# Mutational analysis of a minibinder against a Leucobacter komagatae tail terminator

The target was a tail terminator protein from Leucobacter komagatae, possibly a single domain of it. Its binding site spanned several strands and the adjoining loops, with hydrophobic side chains bordered by charged residues and exposed backbone.

Target sequence: MSIRAQLGADLEAALPERKFRVVPHLGAVDRLAKPLVQLEQGTVSPSPGASGLRNVGVRVHVVTHLDGITEAAEDAVDALVLEVLDALESLRYLIVGTATKEVWGDTHLSYVIETDTLTRKVQP

Starting 68-residue minibinder: SEEDEELSEEEIERILRRLMANRGRVAEMFKGVVDLGELSDEEFYRVFYDMARRMPRAFRRFVRKFNQ

Predicted starting complex, target first:
């Protein structure tokens, strides 16, 4: 099971049931009925200390169903992102970094959360 | 102010000594993701030293989960 698939399953289990849709890959976002969490493997690098390990960076995209720029929408987006951050931090193996505000596809208020963990090299 | 973005070498060494003293608990945190039990002490130190240097703020949060 890929780290994206494992993280996706663990994150979905840690989030409130039925509140978020979690997809372990990037994809097109058209219309949303509820917040979407997409996982992107952003970096893979050797771990300098151990030849059998790699550092894996996963970018967690929180794409909200909210559009438009109002104080209420901003507050709602910020609250949703905090829920995702709390769930990610509950995963003991995950190193959770910065959440940065973005606009997905010019239409959706969103955040990207940088996360890191370790994985074992695939043997030849 | 107490959580500087960077960690001093002295602070990193102090944290890593604690993690190494509790390798079993650290390895349990990664259970199901990667098996850290086969790492030598040197490898273990280097892996987490690298994390502390590359992402000190996130590393502090990770250490907090470990319950410093």
């Amino acid at each position: 099971m890929s780290i994206r698939a494992q993280l996706g399953a663990d994150l979905e289990a840690a989030l409130p049931e039925r509140k978020f849709r979690v997809v372990p890959h990037l994809g097109a976002v058209d219309r949303l009925a509820k917040p979407l969490v997409q996982l992107e493997q952003g970096t893979v690098s050797p771990s300098p200390g151990a030849s059998g390990l790699r550092n894996v960076g996963v970018r967690v995209h929180v794409v909200t169903h909210l559009d438009g720029i109002t104080e209420a929408a901003e507050d709602a987006v910020d609250a949703l992102v905090l829920e995702v951050l709390d769930a990610l931090e509950s995963l003991r193996y995950l190193i959770v970094g910065t959440a940065t505000k973005e606009v997905w596809g010019d239409t959706h208020l969103s955040y990207v959360i940088e996360t890191d963990t370790l994985t074992r090299k695939v043997q030849p | 102010s107490e959580e500087d973005e960077e960690l001093s070498e002295e602070e990193i060494e102090r944290i890593l000594r604690r993690l190494m003293a509790n390798r079993g608990r650290v390895a349990e945190m990664f259970k199901g993701v990667v098996d850290l039990g086969e790492l030598s002490d040197e490898e273990f130190y280097r892996v987490f030293y690298d994390m502390a240097r590359r992402m000190p703020r996130a590393f502090r949060r990770f250490v907090r989960k470990f319950n410093q």

All complexes were modeled, and the outcomes derived from them are predictions rather than measurements. Each trial was compared with the parent sequence, the best design up to that point. All mutations were in the binder.

## Helix contacts along the target strands

Trial 1, Arg61→Asp, underperformed in silico. From helix 3, Arg61 had hydrogen-bonded to the backbone of target Val96 and Gly97, whereas the variant could not be placed reliably on the target. Aspartate is much shorter and cannot donate hydrogen bonds to carbonyls, which probably explained the loss.

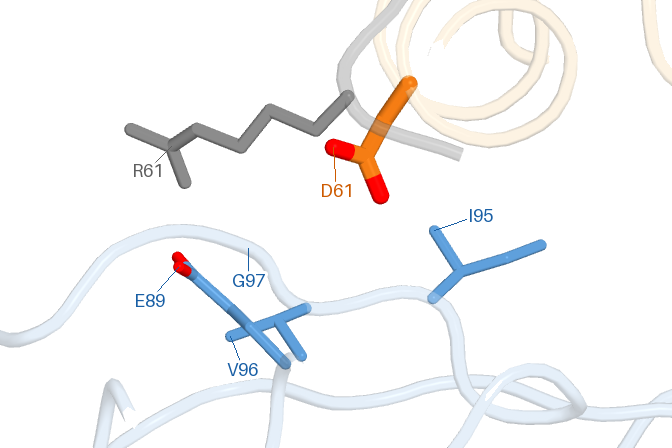
Arg61→Asp near target Ile95, Val96 and Gly97, with the old side chain in gray, the new one in orange and target residues in blue. Throughout, dashed lines are the polar contacts of just the one model drawn; the description keeps to bonds found in a majority of the models.

In trial 2, the calculation favored Phe30→Trp in helix 1. Tryptophan preserved the packing against target Tyr93 and Leu118 and added hydrogen bonds to Thr117 and the Tyr93 backbone. Binder Leu36 and Phe48 also gained contact with Leu118, although a few contacts elsewhere lapsed. A larger ring bearing a hydrogen-bond donor plausibly suited this partly polar patch, and the variant became the parent sequence.

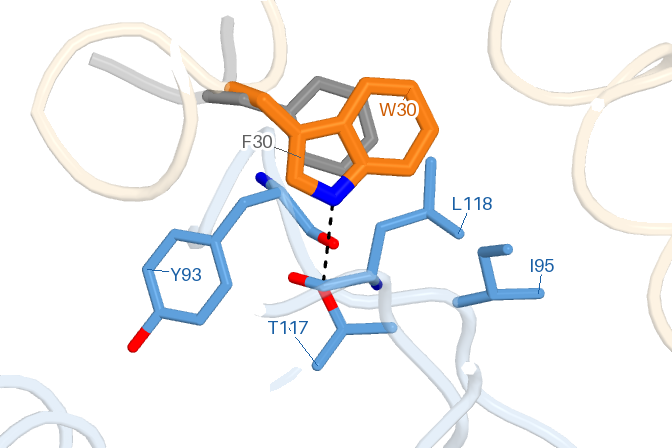
Phe30→Trp beside target Tyr93, Ile95, Thr117 and Leu118.

Trial 3 combined Glu38→Lys, Glu43→Lys, Arg46→Ile and Asp50→Asn, and was strongly disfavored. No dependable binding mode emerged. In the parent sequence, loop residue Glu38 had formed a salt bridge with target Arg120, while the helix 2 positions lay along target Pro48 and Gly49. Lysine at 38 may have turned attraction into repulsion, but its effect was not isolated.

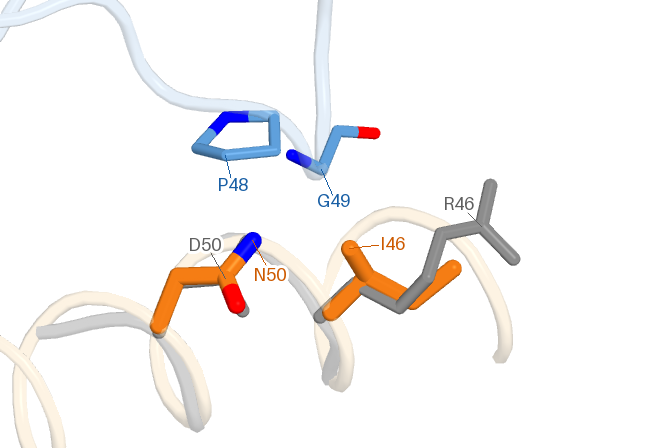
Asp50→Asn and Arg46→Ile overlaid on the parent pose, near target Pro48 and Gly49.

With Glu13→Gln, Trp30→Phe and Ala58→Val, trial 4 outperformed the parent sequence in silico and replaced it. Phe30 gave up the tryptophan's hydrogen bonds but still packed against target Tyr93 and Leu118. In helix 3, Val58 reached target Ile95 as well as Asp116, which alanine had already touched. Position 13 made no persistent contact. The added hydrophobic packing may have helped, although the mutations were not tested separately.

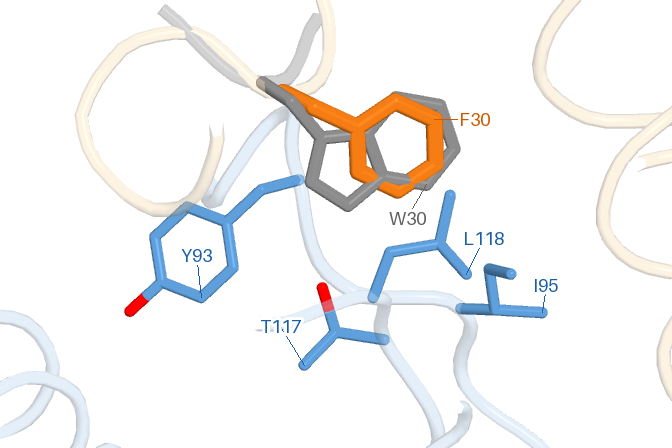
Trp30→Phe beside target Tyr93, Ile95, Thr117 and Leu118.

## The central hydrophobic patch and its rim

Phe30→Arg, Leu39→Val and Asp50→Glu underperformed by a wide margin in trial 5. The binder's placement became uncertain. Phe30 had rested on target Tyr93 and Leu118, Asp50 on Pro48, and Leu39 had only grazed Ser51 and Leu53. Putting a charge on the hydrophobic patch was a likely, though unproven, cause.

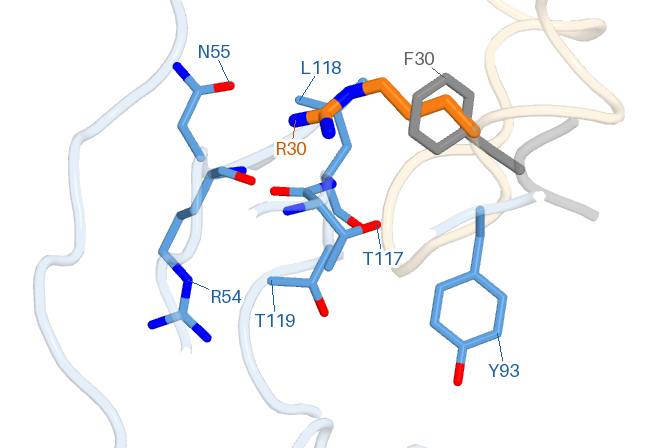
Phe30→Arg overlaid on the parent pose, near target Tyr93, Thr117 and Leu118.

Asp50→Asn alone made no appreciable difference in trial 6 and was not retained. Both side chains lay against target Pro48, suggesting that this contact did not need a negative charge and that the penalty in trial 3 arose mainly from the other mutations.

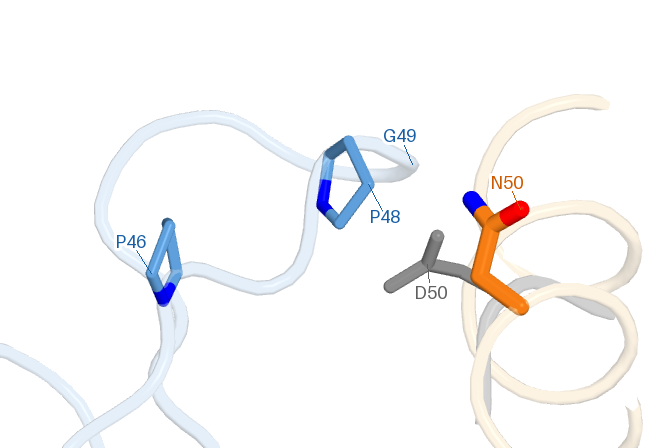
Asp50→Asn near target Pro46, Pro48 and Gly49.

In trial 7, Gln13→Glu, Met29→Tyr, Val33→Asp and Val47→Ala were heavily disfavored. Position 29 lost its backbone hydrogen bond with target Tyr93 and merely brushed Arg92. Asp33 exchanged packing on Tyr93 for a hydrogen bond to the Arg120 backbone, Ala47 touched Leu53 instead of Leu118, and position 13 remained out of contact. Binder Gly32 and Glu38 also lost their links to target Gln6 and Arg120. Together, these changes suggested a loosened hold around Tyr93 and Leu118.

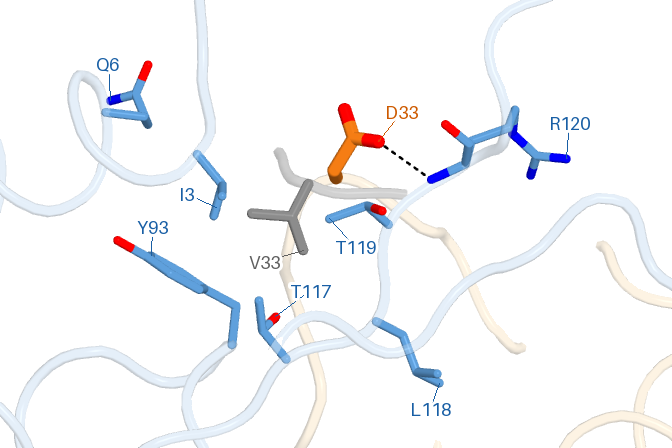
Val33→Asp near target Gln6, Tyr93, Leu118 and Arg120.

Trial 8, the single mutation Lys65→Glu, greatly underperformed in silico. Near the end of helix 3, Lys65 had hydrogen-bonded to the backbone of target Glu89, Leu91 and Leu94 while packing against Arg92. The variant adopted no credible pose. An ammonium group suits clustered carbonyl oxygens, whereas a carboxylate would be expected to repel them.

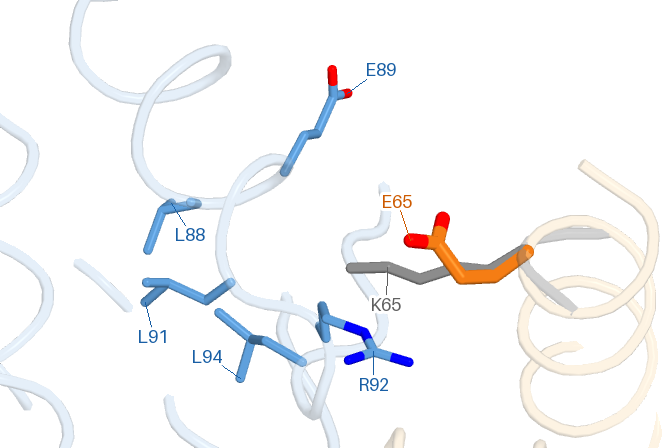
Lys65→Glu overlaid on the parent pose, near target Glu89, Leu91, Arg92 and Leu94.

The calculation strongly disfavored Val47→Gly, Phe48→Tyr, Phe62→Trp and Lys65→Ile in trial 9. The modeled complex was unreliable. Binder Val47 and Phe48 had covered target Leu118, and Phe62 had covered Ile95. Isoleucine could not supply the lysine's hydrogen bonds, and glycine removed packing and tends to destabilize helices, so several causes were plausible.

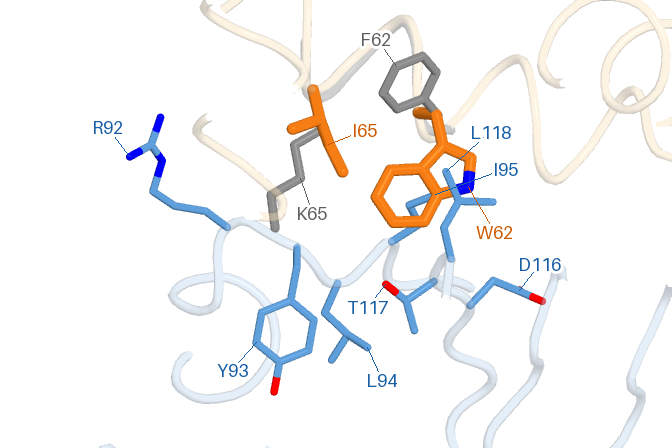
Lys65→Ile and Phe62→Trp overlaid on the parent pose, near target Arg92, Leu94 and Ile95.

## The loop after helix 1 and the periphery

Trial 10 introduced Gly24→Ala, Glu28→Asp, Lys31→Ala and Val33→Thr, and was favored by the calculation. Thr33 kept valine's packing against target Tyr93 and added hydrogen bonds to Thr117 and the Leu118 backbone. Asp28 maintained the salt bridge with target Arg92, and binder Phe30 gained contact with Ile95. Positions 24 and 31 had no lasting target contacts. Threonine, shaped like valine but bearing a hydroxyl, may have suited the strand edge, while Ala24 may have stabilized helix 1. All four mutations entered the parent sequence.

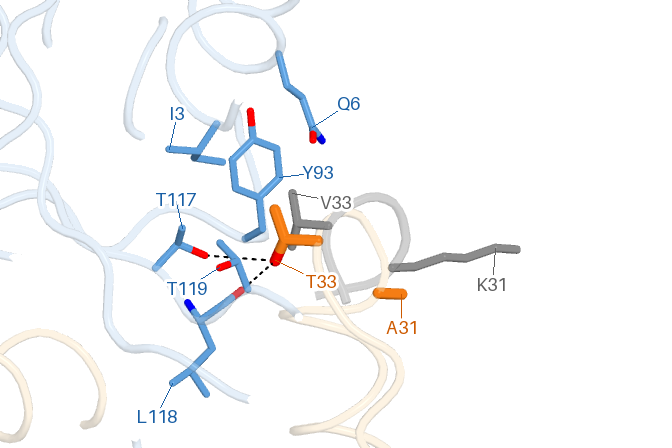
Val33→Thr and Lys31→Ala near target Tyr93, Thr117 and Leu118.

In trial 11, Met29→Leu, Leu39→Tyr, Asp50→Lys and Val58→Leu substantially underperformed. Leu29 and Lys50 preserved the contacts with target Tyr93 and Pro48, and Leu58 touched Ile95 in addition to Asp116. Tyr39 left target Leu53 but hydrogen-bonded to Arg120 and the Ser51 backbone. Binder Lys65 lost its bond to target Glu89, yet with so many contacts gained, the size of the penalty had no clear explanation.

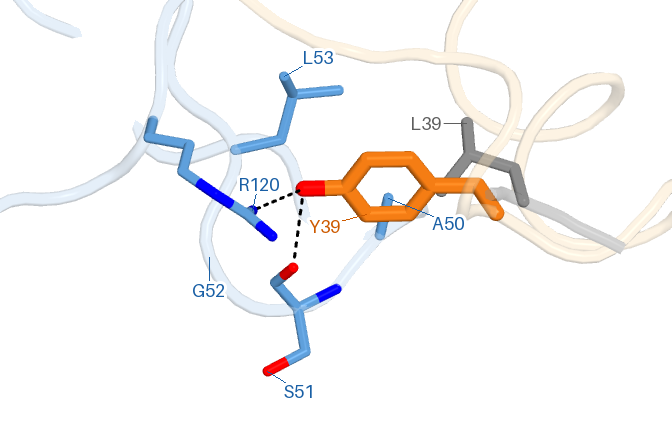
Leu39→Tyr near target Ala50, Ser51, Leu53 and Arg120.

Leu16→Met was neutral in trial 12 and was not kept. Neither side chain engaged the target from this helix 1 position, consistent with a conservative exchange away from the interface.

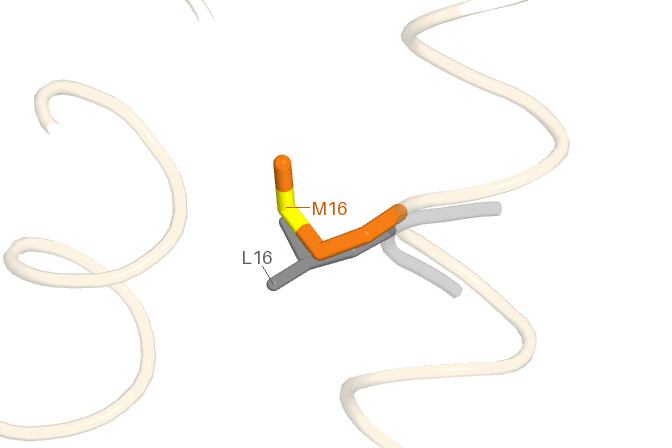
Leu16→Met, with no target residue close enough to be drawn.

Glu3→Val, Met29→Gln, Leu39→Phe and Arg57→Gln were disfavored in trial 13. Both Arg57 and the unmutated Arg61 in helix 3 lost their salt bridges to target Glu114. Phe39 retained contact with target Leu53 but not Ala50, Val3 lost a marginal contact with Thr98, and Gln29 kept the backbone bond with Tyr93. Reduced charge pairing was one possible cause.

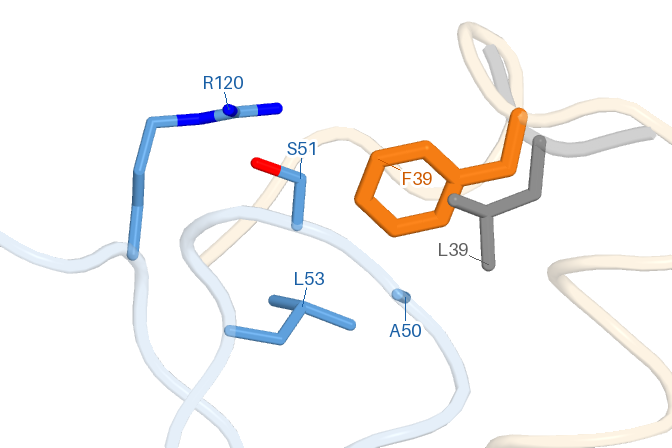
Leu39→Phe near target Ala50, Ser51, Leu53 and Arg120.

Trial 14, Glu10→Ala, performed comparably to the parent sequence, which was retained. This helix 1 position had no stable target contact before or after. Binder Val47 lost its packing on target Ala50 at no evident cost.

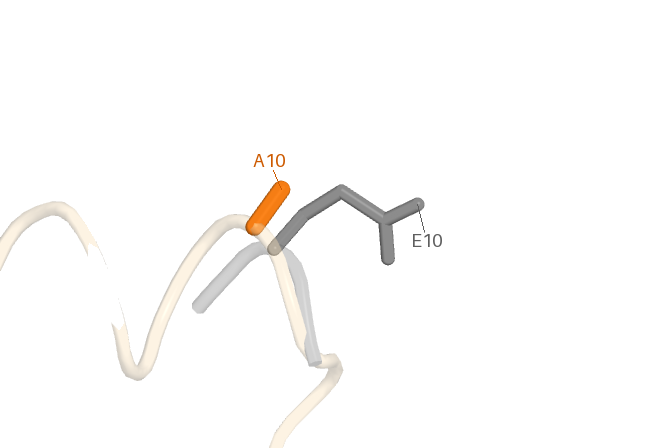
Glu10→Ala, with no target residue near enough to be shown.

## Helices 2 and 3 and their connecting loop

The calculation neither favored nor disfavored Glu6→Pro, Asp50→Asn and Met55→Arg in trial 15. Asn50 added a hydrogen bond to the backbone of target Pro48, and loop residue Arg55 traded methionine's packing on target Asn55 for a salt bridge with Asp116. Position 6 stayed clear of the target. The new polar contacts may only have offset the cost of displacing water, and the mutations were not adopted.

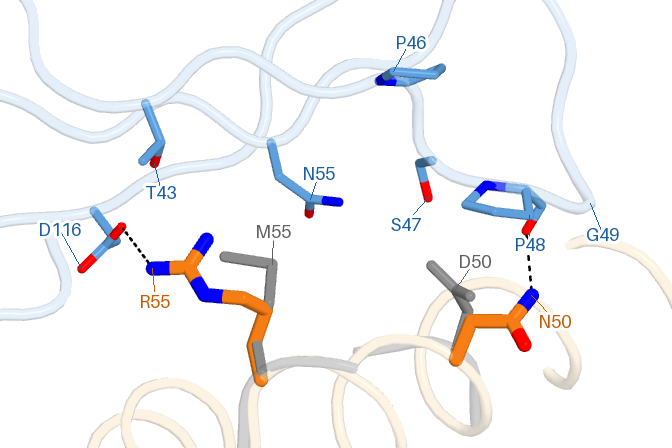
Asp50→Asn and Met55→Arg near target Pro48, Asn55 and Asp116.

Trial 16 paired Leu7→Ile with Asp50→Asn and Met55→Arg, and was likewise neutral. The same bonds to target Pro48 and Asp116 appeared, while position 7 made no sustained contact. The parent sequence stood, the extra polar interactions again bringing no predicted benefit.

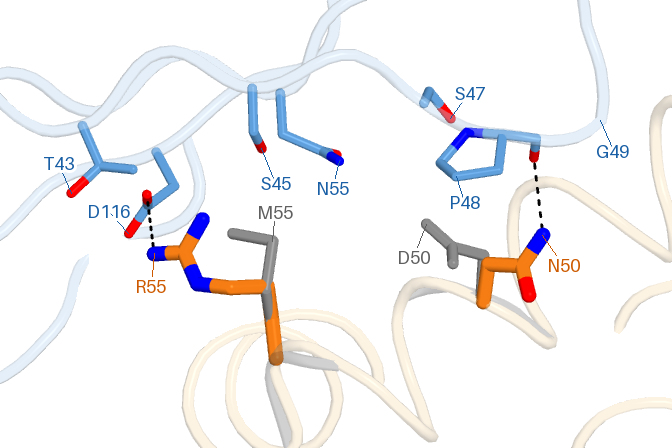
Asp50→Asn and Met55→Arg beside target Pro48, Gly49, Asn55 and Asp116.

Asp28→Gln, Val58→Tyr, Phe62→Ile and Lys65→Trp severely underperformed in trial 17. No well-defined complex was obtained. The replaced residues had supplied the salt bridge to target Arg92, packing on Asp116 and Ile95, and the backbone bonds around Leu91. Loss of Lys65 alone might have sufficed, as in trial 8, although tyrosine at 58 could also have crowded the interface.

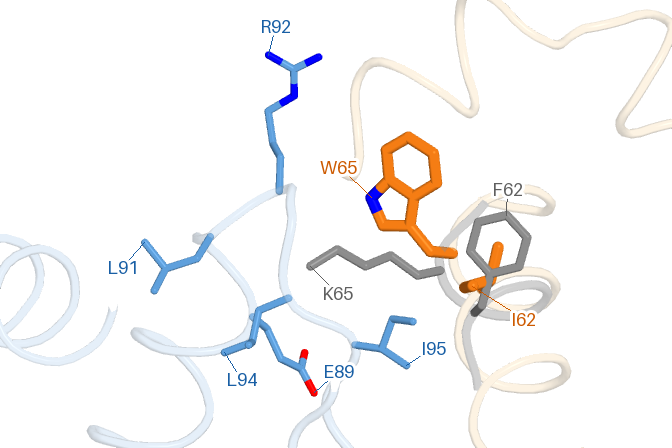
Lys65→Trp and Phe62→Ile overlaid on the parent pose, near target Glu89, Leu91, Leu94 and Ile95.

## Interface preferences of the target

The best design came from trial 10 and carried Glu13→Gln, Gly24→Ala, Glu28→Asp, Lys31→Ala, Val33→Thr and Ala58→Val. It far outperformed the starting design in silico, and its interface was predicted with confidence.

Final sequence: SEEDEELSEEEIQRILRRLMANRARVADMFAGTVDLGELSDEEFYRVFYDMARRMPRVFRRFVRKFNQ

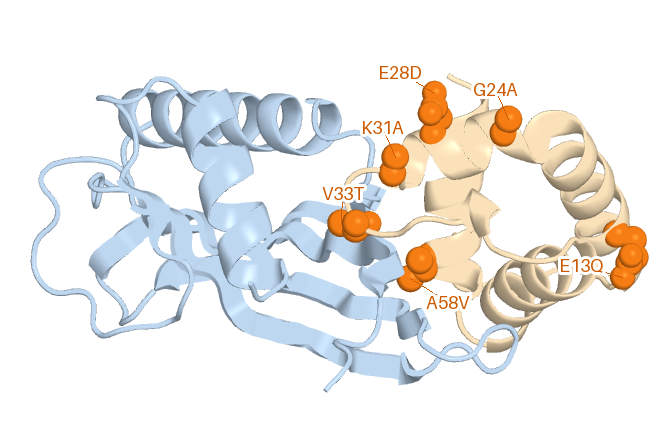
The final complex, with the target in pale blue, the binder in pale orange and side chains that differ from the start as orange spheres.

The predictions favored hydrophobic coverage of target Tyr93, Ile95 and Leu118, provided by an aromatic residue at binder position 30 together with Val34, Val47, Phe48, Met51 and Phe62. The best design bordered this patch with a small, hydroxyl-bearing Thr33 and a compact Val58, although both arrived alongside other mutations.

Single mutations most clearly supported long, positively charged hydrogen-bond donors at binder positions 65 and 61: lysine for the target backbone at Glu89, Leu91 and Leu94, and arginine near Gly97, Thr98 and Glu114. Less direct evidence supported acidic residues at 28 and 38, facing target Arg92 and Arg120, and Arg57, facing Glu114.

The calculations argued against acidic residues at 61 or 65 and, more tentatively, against a charge at 30 or 33, a shrunken side chain at 47, or bulky residues at 39 and 58. Additional polar contacts from positions 50 and 55 were tolerated but gave no predicted gain.